# Substitutions in a minibinder against a MarR-type protein

The target is an HTH marR-type domain-containing protein from Rhodobacterales.

Target sequence: MSTDNKANEYRLHHALGYQLSLTARLLERRFEDALKTLGLTRITWCILLAVEVEDLLTPSDIAGFVGIDRTATSRALRQMETAGMIARGVGKNDGRTTTVSLTENGRDLQIKAAPMARANAQHWQGKLAPTELDELRRLLAKMRSGEGTALKRL

Starting binder sequence: EVLELFRSLSPRQQRIVLRYYRLYRRLRRRGGSPDSPEIRALRRRFRREARAAGLDPYDLYYLFSYIFSDDRSLDELL

Predicted complex (target, then binder):
């Protein structure tokens, strides 16, 4: 392989977008493997957090928090309801809004998943010095600045 | 394990965790539903204060699960 051809092959791998995407996929894959032991995916775990921790009650708000489209959210919610993790209710104000709540089983799954989520975060963050981690967070936030989408507060 | 995490927190973060655990236990002893408006408000206040105190998001999720549940592991700290 020529020096020019090898350099061309590595240009994509040095592209920031590629590096961010690859890193995100690795983090997500590792966490999903742990969540499988509870019958959870990363998406259904995020929905449990949205409802229980973030107090987001409507499918629309949940989809916004998780960062997936509403069709995917609705599919996940139906699967979770069938699995006994959530229940649907009617909104207090107008009686037409569907609200989501956790069942006891859903709360138990959240309790069991929390240490797995923390352990996964520690695995990746432990590769960095605390100052490097703070700088990485700052730089990622800087890159998102001015892009017109704000993250919901945790 | 939750106790080990607690001991690693800053004094400010520890005070926040214990304050909200005590408040939650008090409301539950009075017969309040875990989904009552008062408990929902308590959860929102905890999130705001914990974030303002610099609590890492995954530490927050972990501690939240023990503060706002019927698990009594944190009683050892009272």
């Amino acid at each position: 392989m020529s020096t020019d051809n090898k350099a061309n092959e590595y240009r994509l791998h040095h592209a920031l977008g590629y590096q961010l995407s690859l890193t995100a996929r690795l983090l997500e894959r590792r966490f999903e493997d742990a969540l499988k032991t509870l019958g959870l995916t990363r998406i259904t775990w995020c929905i449990l957090l949205a409802v229980e921790v973030e107090d987001l009650l409507t499918p629309s708000d949940i989809a916004g928090f998780v960062g997936i489209d509403r069709t995917a959210t609705s599919r996940a919610l139906r699967q979770m309801e069938t699995a006994g993790m959530i229940a649907r209710g009617v909104g207090k104000n107008d009686g037409r809004t569907t609200t989501v709540s956790l069942t006891e089983n859903g709360r138990d799954l959240q309790i069991k998943a929390a240490p797995m989520a923390r352990a996964n975060a520690q695995h990746w963050q432990g590769k960095l010095a605390p100052t490097e981690l703070d700088e990485l967070r700052r730089l990622l936030a800087k890159m998102r600045s001015g892009e017109g989408t704000a993250l919901k507060r945790l | 394990e939750v106790l080990e995490l607690f001991r690693s927190l800053s004094p400010r973060q520890q005070r926040i965790v214990l304050r909200y655990y005590r408040l939650y236990r008090r409301l539950r002893r009075r017969g309040g539903s875990p989904d009552s408006p008062e408990i929902r408000a308590l959860r929102r206040r905890f999130r705001r204060e914990a974030r303002a105190a610099g609590l890492d998001p995954y530490d927050l999720y972990y501690l939240f699960s023990y503060i706002f549940s019927d698990d009594r592991s944190l009683d050892e700290l009272l």

All structures and outcomes here are computed predictions, and none has been tested experimentally.

## Round 1: R51F

Is R51F predicted to make the binder stick better to the target?

No, modelled binding stays roughly where it was, and the starting design remains the parent. In the binder's third helix, R51 forms a salt bridge with target E54, rests against L154 and hydrogen-bonds to its backbone. Phenylalanine makes no lasting contact. Either those interactions matter little, or new ones elsewhere, such as a hydrogen bond from binder Y61 to target W45, compensate.

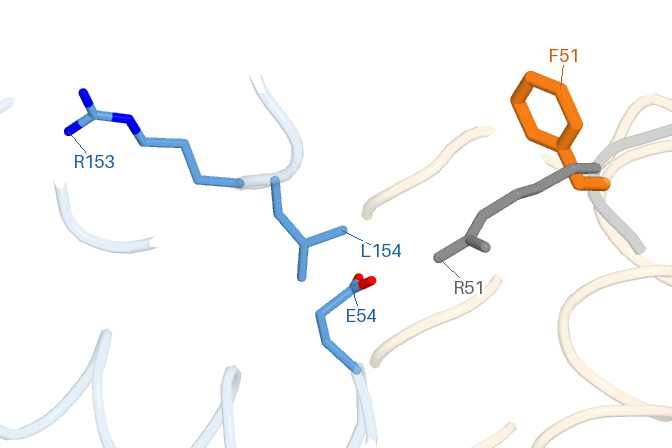
R51F beside target E54, R153 and L154, with the old side chain gray, the new one orange and target residues blue. Here and below, any dashes link polar atoms that lie close in one sampled model; the text goes by what most predictions agree on, which may be fewer bonds.

## Round 2: R51A/Y58R

Does R51A/Y58R reduce the binder's predicted affinity?

Yes, it does, and the pair is dropped. A51 loses the arginine's contacts. In the binder's fourth helix, Y58 lies against target W45, A117, R118 and A121, whereas R58 reaches only A121. A positive charge may be a poor match for this largely nonpolar patch beside R118, though the two substitutions are not tested separately.

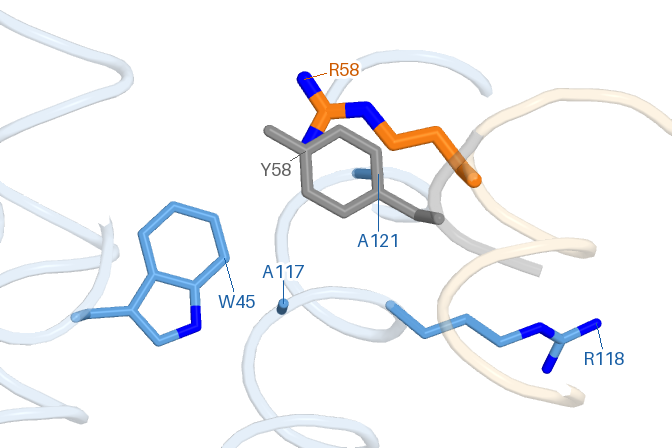
Y58R with target W45, A117, R118 and A121.

## Round 3: S65A

Which word fits the S65A variant's predicted binding: stronger or weaker?

Stronger, and it becomes the parent. S65, in the binder's fourth helix, touches target I111. Alanine keeps that contact and adds Q110. Elsewhere, binder R40 gains contact with target L57, while binder D56 loses its salt bridge to target R137. A small, helix-favoring methyl group probably suits the neighboring isoleucine better than a polar hydroxyl does.

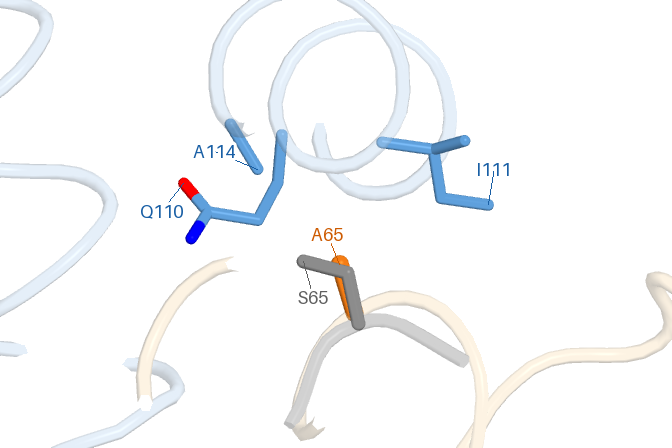
S65A with target Q110, I111 and A114.

## Round 4: D59W

True or false: the D59W variant is expected to bind less tightly than the parent.

True, by a wide margin, so D59 stays. This aspartate in the binder's fourth helix forms a salt bridge with target R118. With tryptophan there, the binder cannot be placed reliably on the target, leaving no new contacts to interpret. The bulky ring may not fit where a short polar side chain meets the arginine.

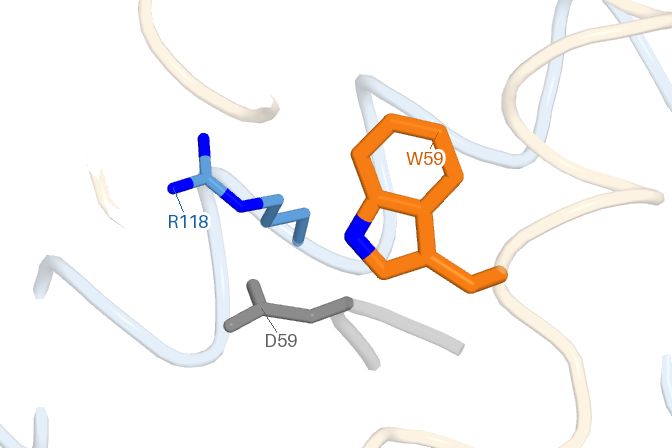
D59W laid onto the parent's pose, beside target R118.

## Round 5: D59N

Would D59N improve the binder's modelled hold on the target?

No, predicted binding is about the same, and the parent is kept. Asparagine is close to aspartate in size and replaces the salt bridge to target R118 with a hydrogen bond. The negative charge therefore seems dispensable, which suggests that tryptophan's problem is its bulk or the loss of a polar partner for R118.

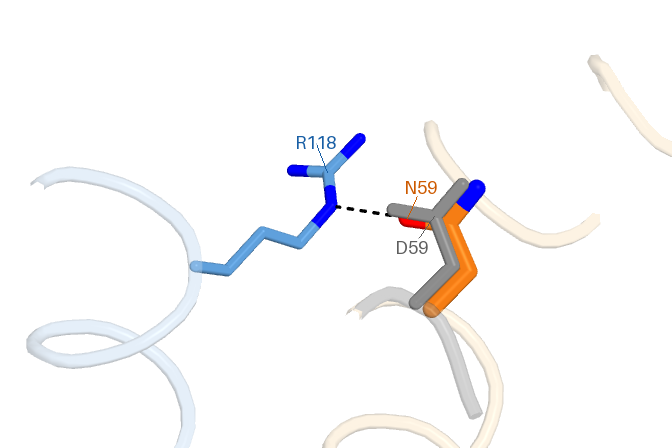
D59N beside target R118.

## Round 6: R43N

Does R43N lower the computed affinity for the target?

Yes, it lowers it, and the substitution is discarded. From the binder's third helix, R43 lies against target E52 and forms a salt bridge with it. The shorter, neutral asparagine only grazes E52, and binder R40, R47 and A65 each lose some packing. Engaging this glutamate appears to take reach, positive charge or both.

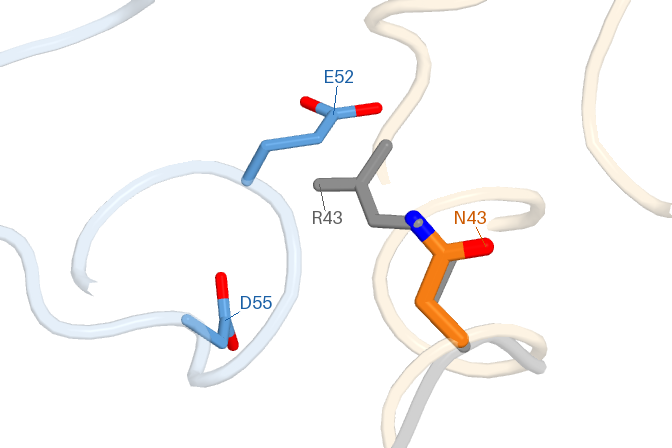
R43N with target E52 and D55.

## Round 7: R47K

With R47K, is predicted binding stronger or weaker?

Weaker, so R47 stays in the binder's third helix. The arginine hydrogen-bonds to the backbone of target V53, packs against V53 and E54, and forms a salt bridge with E54. Lysine keeps the V53 contacts but pairs with target D55, while binder R40 and R44 lose their own bridges to D55. The same charge in a different shape may upset the surrounding network.

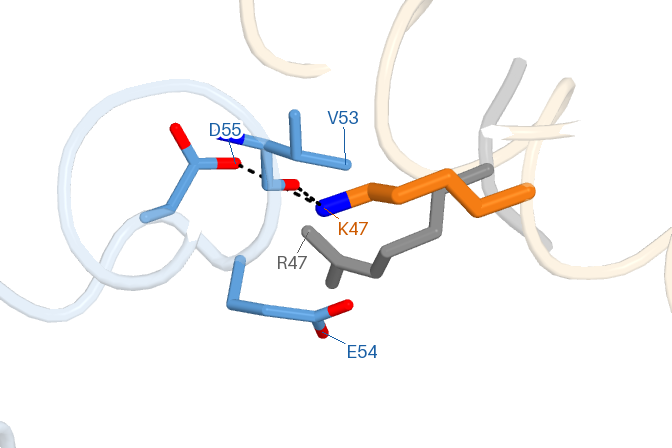
R47K with target V53, E54 and D55.

## Round 8: R43K

True or false: R43K loosens predicted binding relative to the parent.

False; the variant is predicted to bind more tightly and becomes the parent, now carrying R43K/S65A. Lysine keeps the salt bridge to target E52 but not the arginine's packing against it. Together with R43N, this points to a need for a long, positive side chain. The contacts do not explain why lysine outperforms arginine.

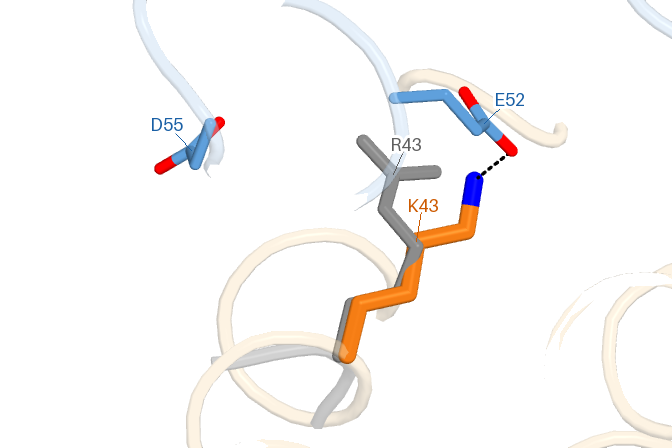
R43K with target E52 and D55.

## Round 9: F64H

Is the binder expected to stick better with F64H?

No, predicted binding gets worse, and F64 is retained. Both rings reach from the binder's fourth helix to lie against target E52 and V53. With histidine, however, binder R47 loses its bridge to target E54, and binder Y58 and Y61 lose contact with target W45. The smaller, more polar ring may seat the helix less well.

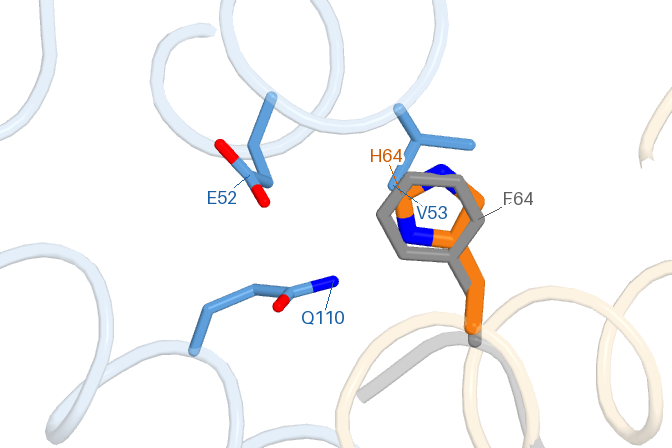
F64H with target E52, V53 and Q110.

## Round 10: Y58G/Y62L

Does Y58G/Y62L cost the binder any predicted affinity?

No, it leaves it about as is, and the parent is unchanged. Binder L62 covers the same target residues as the tyrosine: A114, P115 and R118. G58 gives up a ring's packing against target W45, A117, R118 and A121, and merely brushes R118. The contacts do not show why this loss is tolerated; Y58 may be dispensable, or leucine may offset its removal.

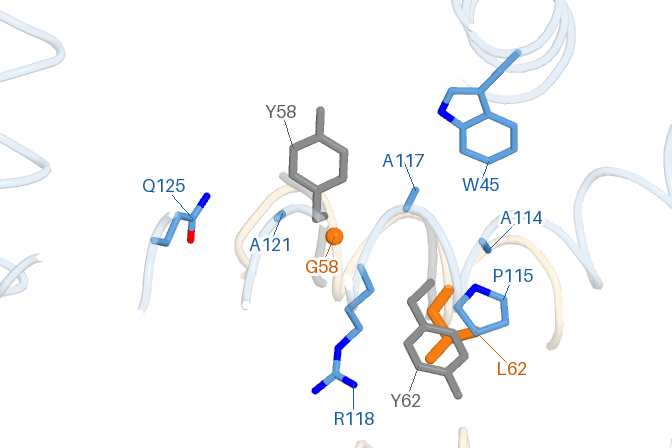
Y58G/Y62L with target residues including W45, A114, P115, A117, R118 and A121.

## Round 11: A65L

Stronger or weaker: how does modelled binding come out with A65L?

Much weaker, so alanine stays. In this parent, binder A65 touches target I111, and leucine reaches Q110 as well. Binder Y61 gains contacts with target W45, Q110 and A114, while binder R40, R44 and Y58 lose some packing. The larger side chain probably shifts the way the helices sit, at a cost that the added contacts do not repay.

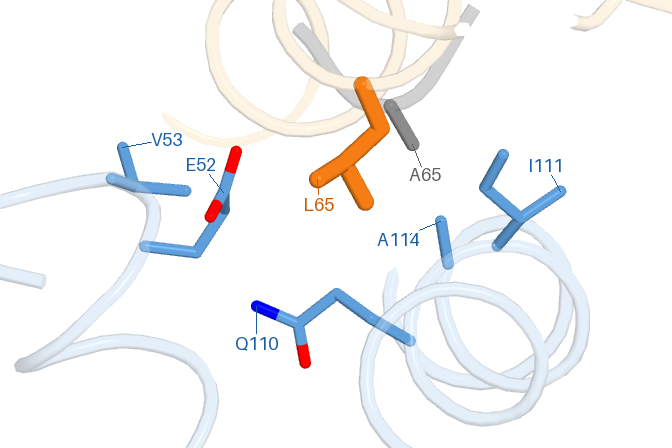
A65L with target E52, V53, Q110, I111 and A114.

## Round 12: P34W/D35N

True or false: the P34W/D35N variant is computed to bind less tightly than the parent.

False; its predicted binding is tighter, and both substitutions join the parent. In a binder loop, P34 touches only target R107, whereas W34 spreads across L102, T103, E104 and R107 and hydrogen-bonds to E104. Binder N35 gives up the aspartate's bridge to R107 and hardly reaches target E52, while binder Y24 gains a hydrogen bond to R107. The broad indole ring is a plausible source of the gain, but neither substitution is tried alone.

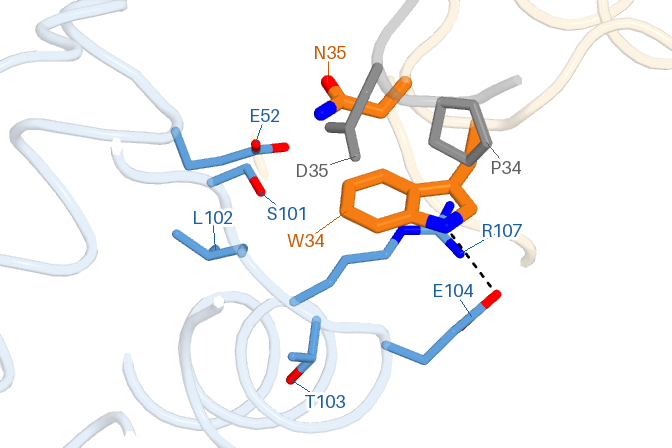
P34W/D35N with target E52, S101, L102, T103, E104 and R107.

## Round 13: R47N/P57Q

Does R47N/P57Q give the binder a better predicted grip?

No, modelled binding hardly moves, and the pair is not kept. Binder N47 preserves the hydrogen bond to the backbone of target V53 but loses the arginine's packing and its bridge to E54. Binder position 57 makes no stable contact as proline or glutamine. Unless P57Q compensates indirectly, position 47 can apparently do without a charge. Unlike lysine, asparagine leaves the neighboring bridges to target D55 intact.

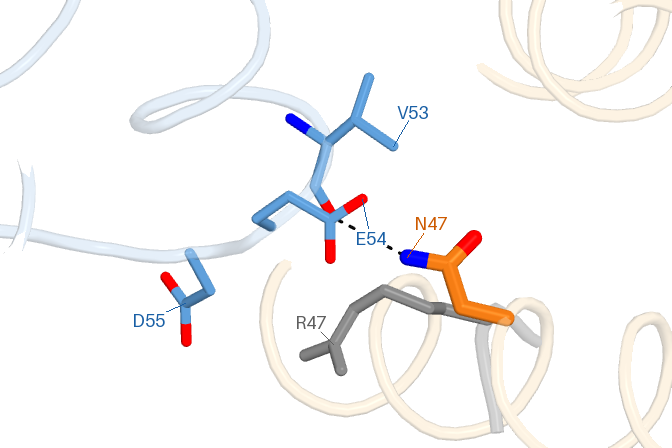
R47N with target V53, E54 and D55.

## Round 14: W34F/F68I

Is W34F/F68I expected to reduce affinity?

Yes, predicted affinity falls, and the parent stands. Binder F34 covers the same target residues as tryptophan but cannot donate the hydrogen bond to E104. In another binder loop, I68 keeps a backbone hydrogen bond to target R107 and adds packing against E52, R107 and I111. Binder Y24 loses its bond to R107. The lost hydrogen bonds may outweigh the new packing, though either substitution could be responsible.

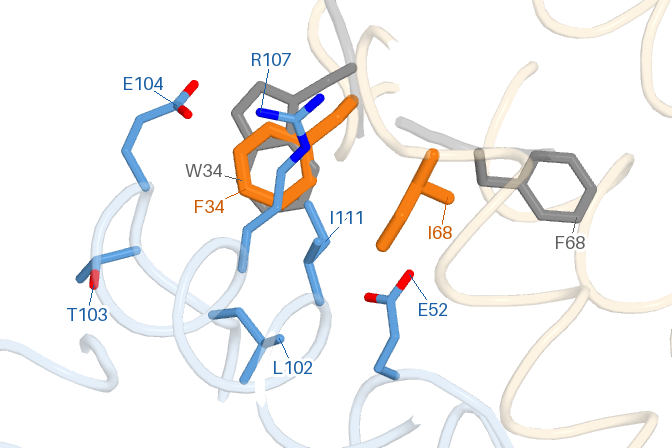
W34F/F68I with target E52, L102, T103, E104, R107 and I111.

## Round 15: A65L/F68Q

Which describes the predicted binding of A65L/F68Q: stronger or weaker?

Weaker, and neither substitution is carried forward. Binder L65 extends beyond target I111 to Q110 and A114. Binder Q68 keeps the backbone bond to target R107 and adds a hydrogen bond to E52. Meanwhile, binder Y24 loses its bond to R107, and binder R40 its bridge to target D55. Since A65L alone hurts an earlier parent, crowding at position 65 is the likely cause.

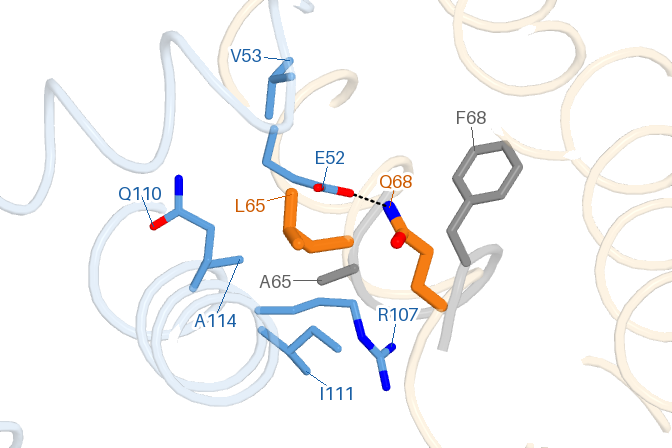
A65L/F68Q with target E52, V53, R107, Q110, I111 and A114.

## Round 16: F64P

True or false: modelled binding is looser with F64P than in the parent.

True; it is predicted to be far looser, and F64 stays. The phenyl ring rests on target E52 and V53, whereas proline scarcely meets V53. Binder Y61 picks up contacts with target E54 and F65, and binder D56 loses its bridge to target R137. Besides removing the ring, proline lacks the backbone hydrogen that a helix uses for bonding, so it probably distorts the fourth helix.

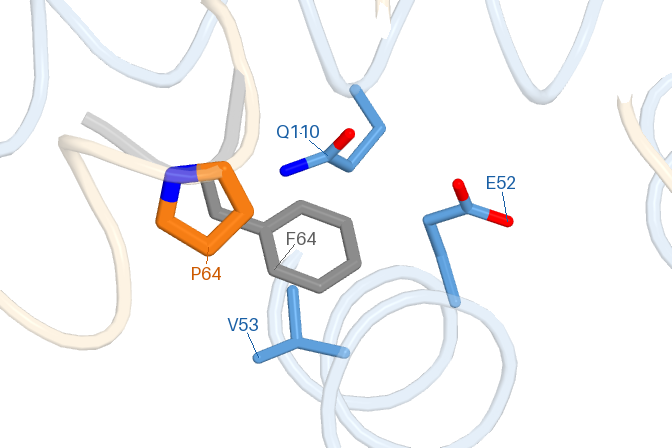
F64P with target E52, V53 and Q110.

## Round 17: F64Y

Is F64Y predicted to help the binder stick?

No, computed binding stays about level, so the parent is kept. Tyrosine preserves the packing against target E52 and V53 and adds hydrogen bonds to the side chain and backbone of E52. These may only repay the cost of taking its hydroxyl out of water. Set beside histidine and proline, the result suggests that a six-membered aromatic ring is what counts here.

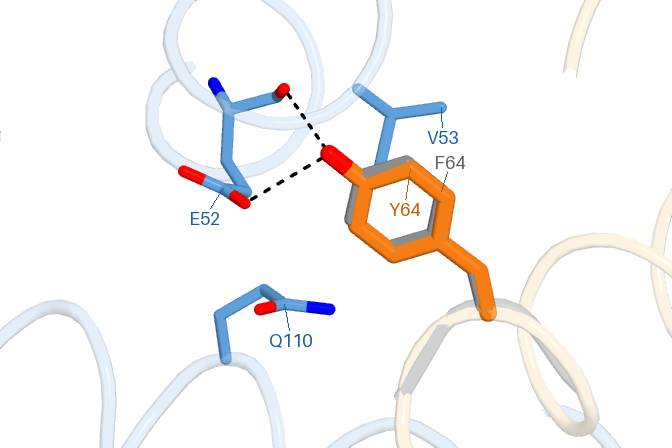
F64Y with target E52, V53 and Q110.

## Round 18: R47E/D70G

Does R47E/D70G reduce the modelled affinity?

Yes, sharply, and the pair is discarded. Binder E47 loses the arginine's contacts with target V53 and puts a negative charge beside E54, formerly a salt-bridge partner. In a binder loop, G70 gives up the aspartate's bridge to target R107 and makes only glancing contact. Repulsion could explain why glutamate fares worse than neutral asparagine at position 47, but the share due to D70G is unknown.

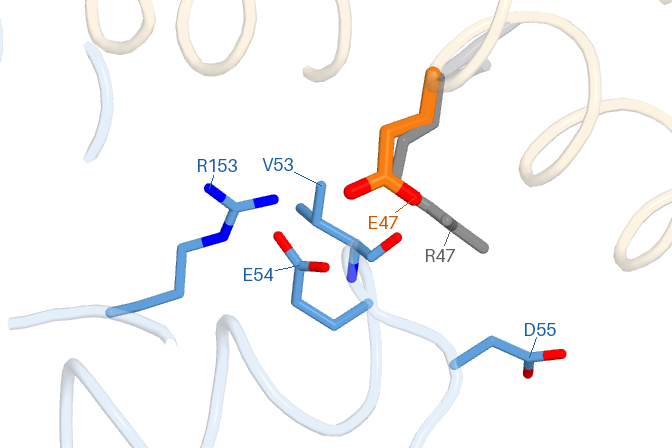
R47E with target V53, E54, D55 and R153.

## Round 19: Y62M

Is the Y62M variant's predicted binding stronger or weaker?

Neither; it is about equal, and the parent remains. Methionine lies against target P115 and R118 as binder Y62 does, although binder D56 loses its bridge to target R137. Along with the leucine in Y58G/Y62L, this suggests that position 62 needs a sizeable nonpolar surface, which does not have to be aromatic.

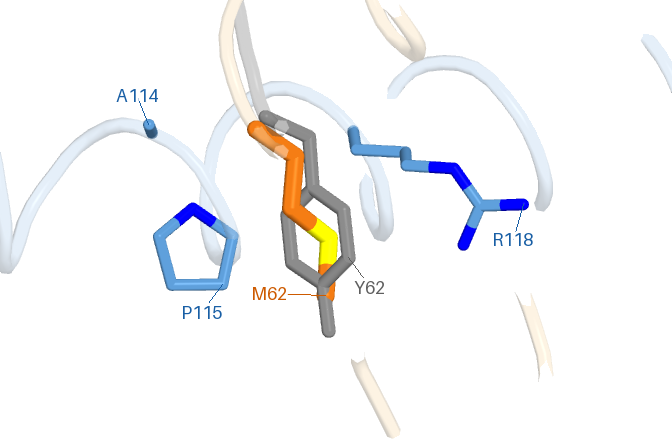
Y62M with target A114, P115 and R118.

## Which design comes out best?

The best design carries P34W/D35N/R43K/S65A. It is predicted to bind far better than the starting design, and its interface is modelled with confidence.

Final binder sequence: EVLELFRSLSPRQQRIVLRYYRLYRRLRRRGGSWNSPEIRALKRRFRREARAAGLDPYDLYYLFAYIFSDDRSLDELL

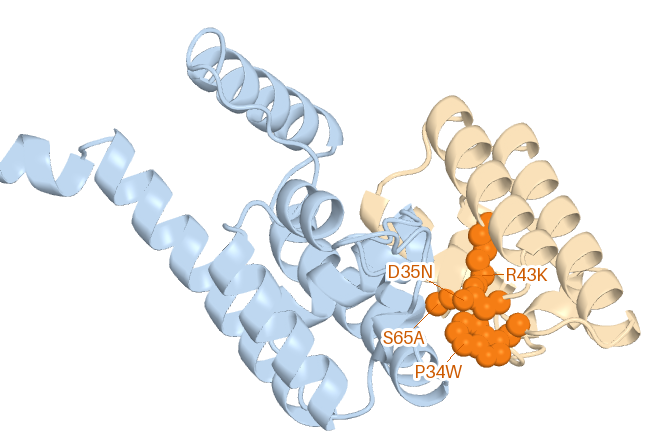
The final complex, with the target pale blue, the binder pale orange and the side chains that differ from the start as orange spheres.

## What does this target want from a binder?

The predictions favor a positive face on the binder's third helix, opposite the target's acidic E52, E54 and D55. Lysine does best of the residues tried at binder position 43, pairing with E52, while binder R40 and R44 pair with D55. Arginine suits position 47, where asparagine also appears tolerable, and R51 is replaceable.

On the binder's fourth helix, they favor phenylalanine or tyrosine at 64 against target E52 and V53, and a small alanine at 65 against target I111. Near target R118, they favor a short polar residue at binder position 59 and accept tyrosine, methionine or apparently leucine at 62. In the binder's loop, they favor W34 together with N35, the tryptophan covering target L102, T103, E104 and R107.

The predictions argue against bulk at binder positions 59 and 65, histidine or proline at 64, asparagine at 43 and lysine at 47. R51A/Y58R, W34F/F68I and especially R47E/D70G are disfavored as pairs. Extra contacts alone do not ensure better predicted binding, so each substitution is best judged together with what its neighbors gain or lose.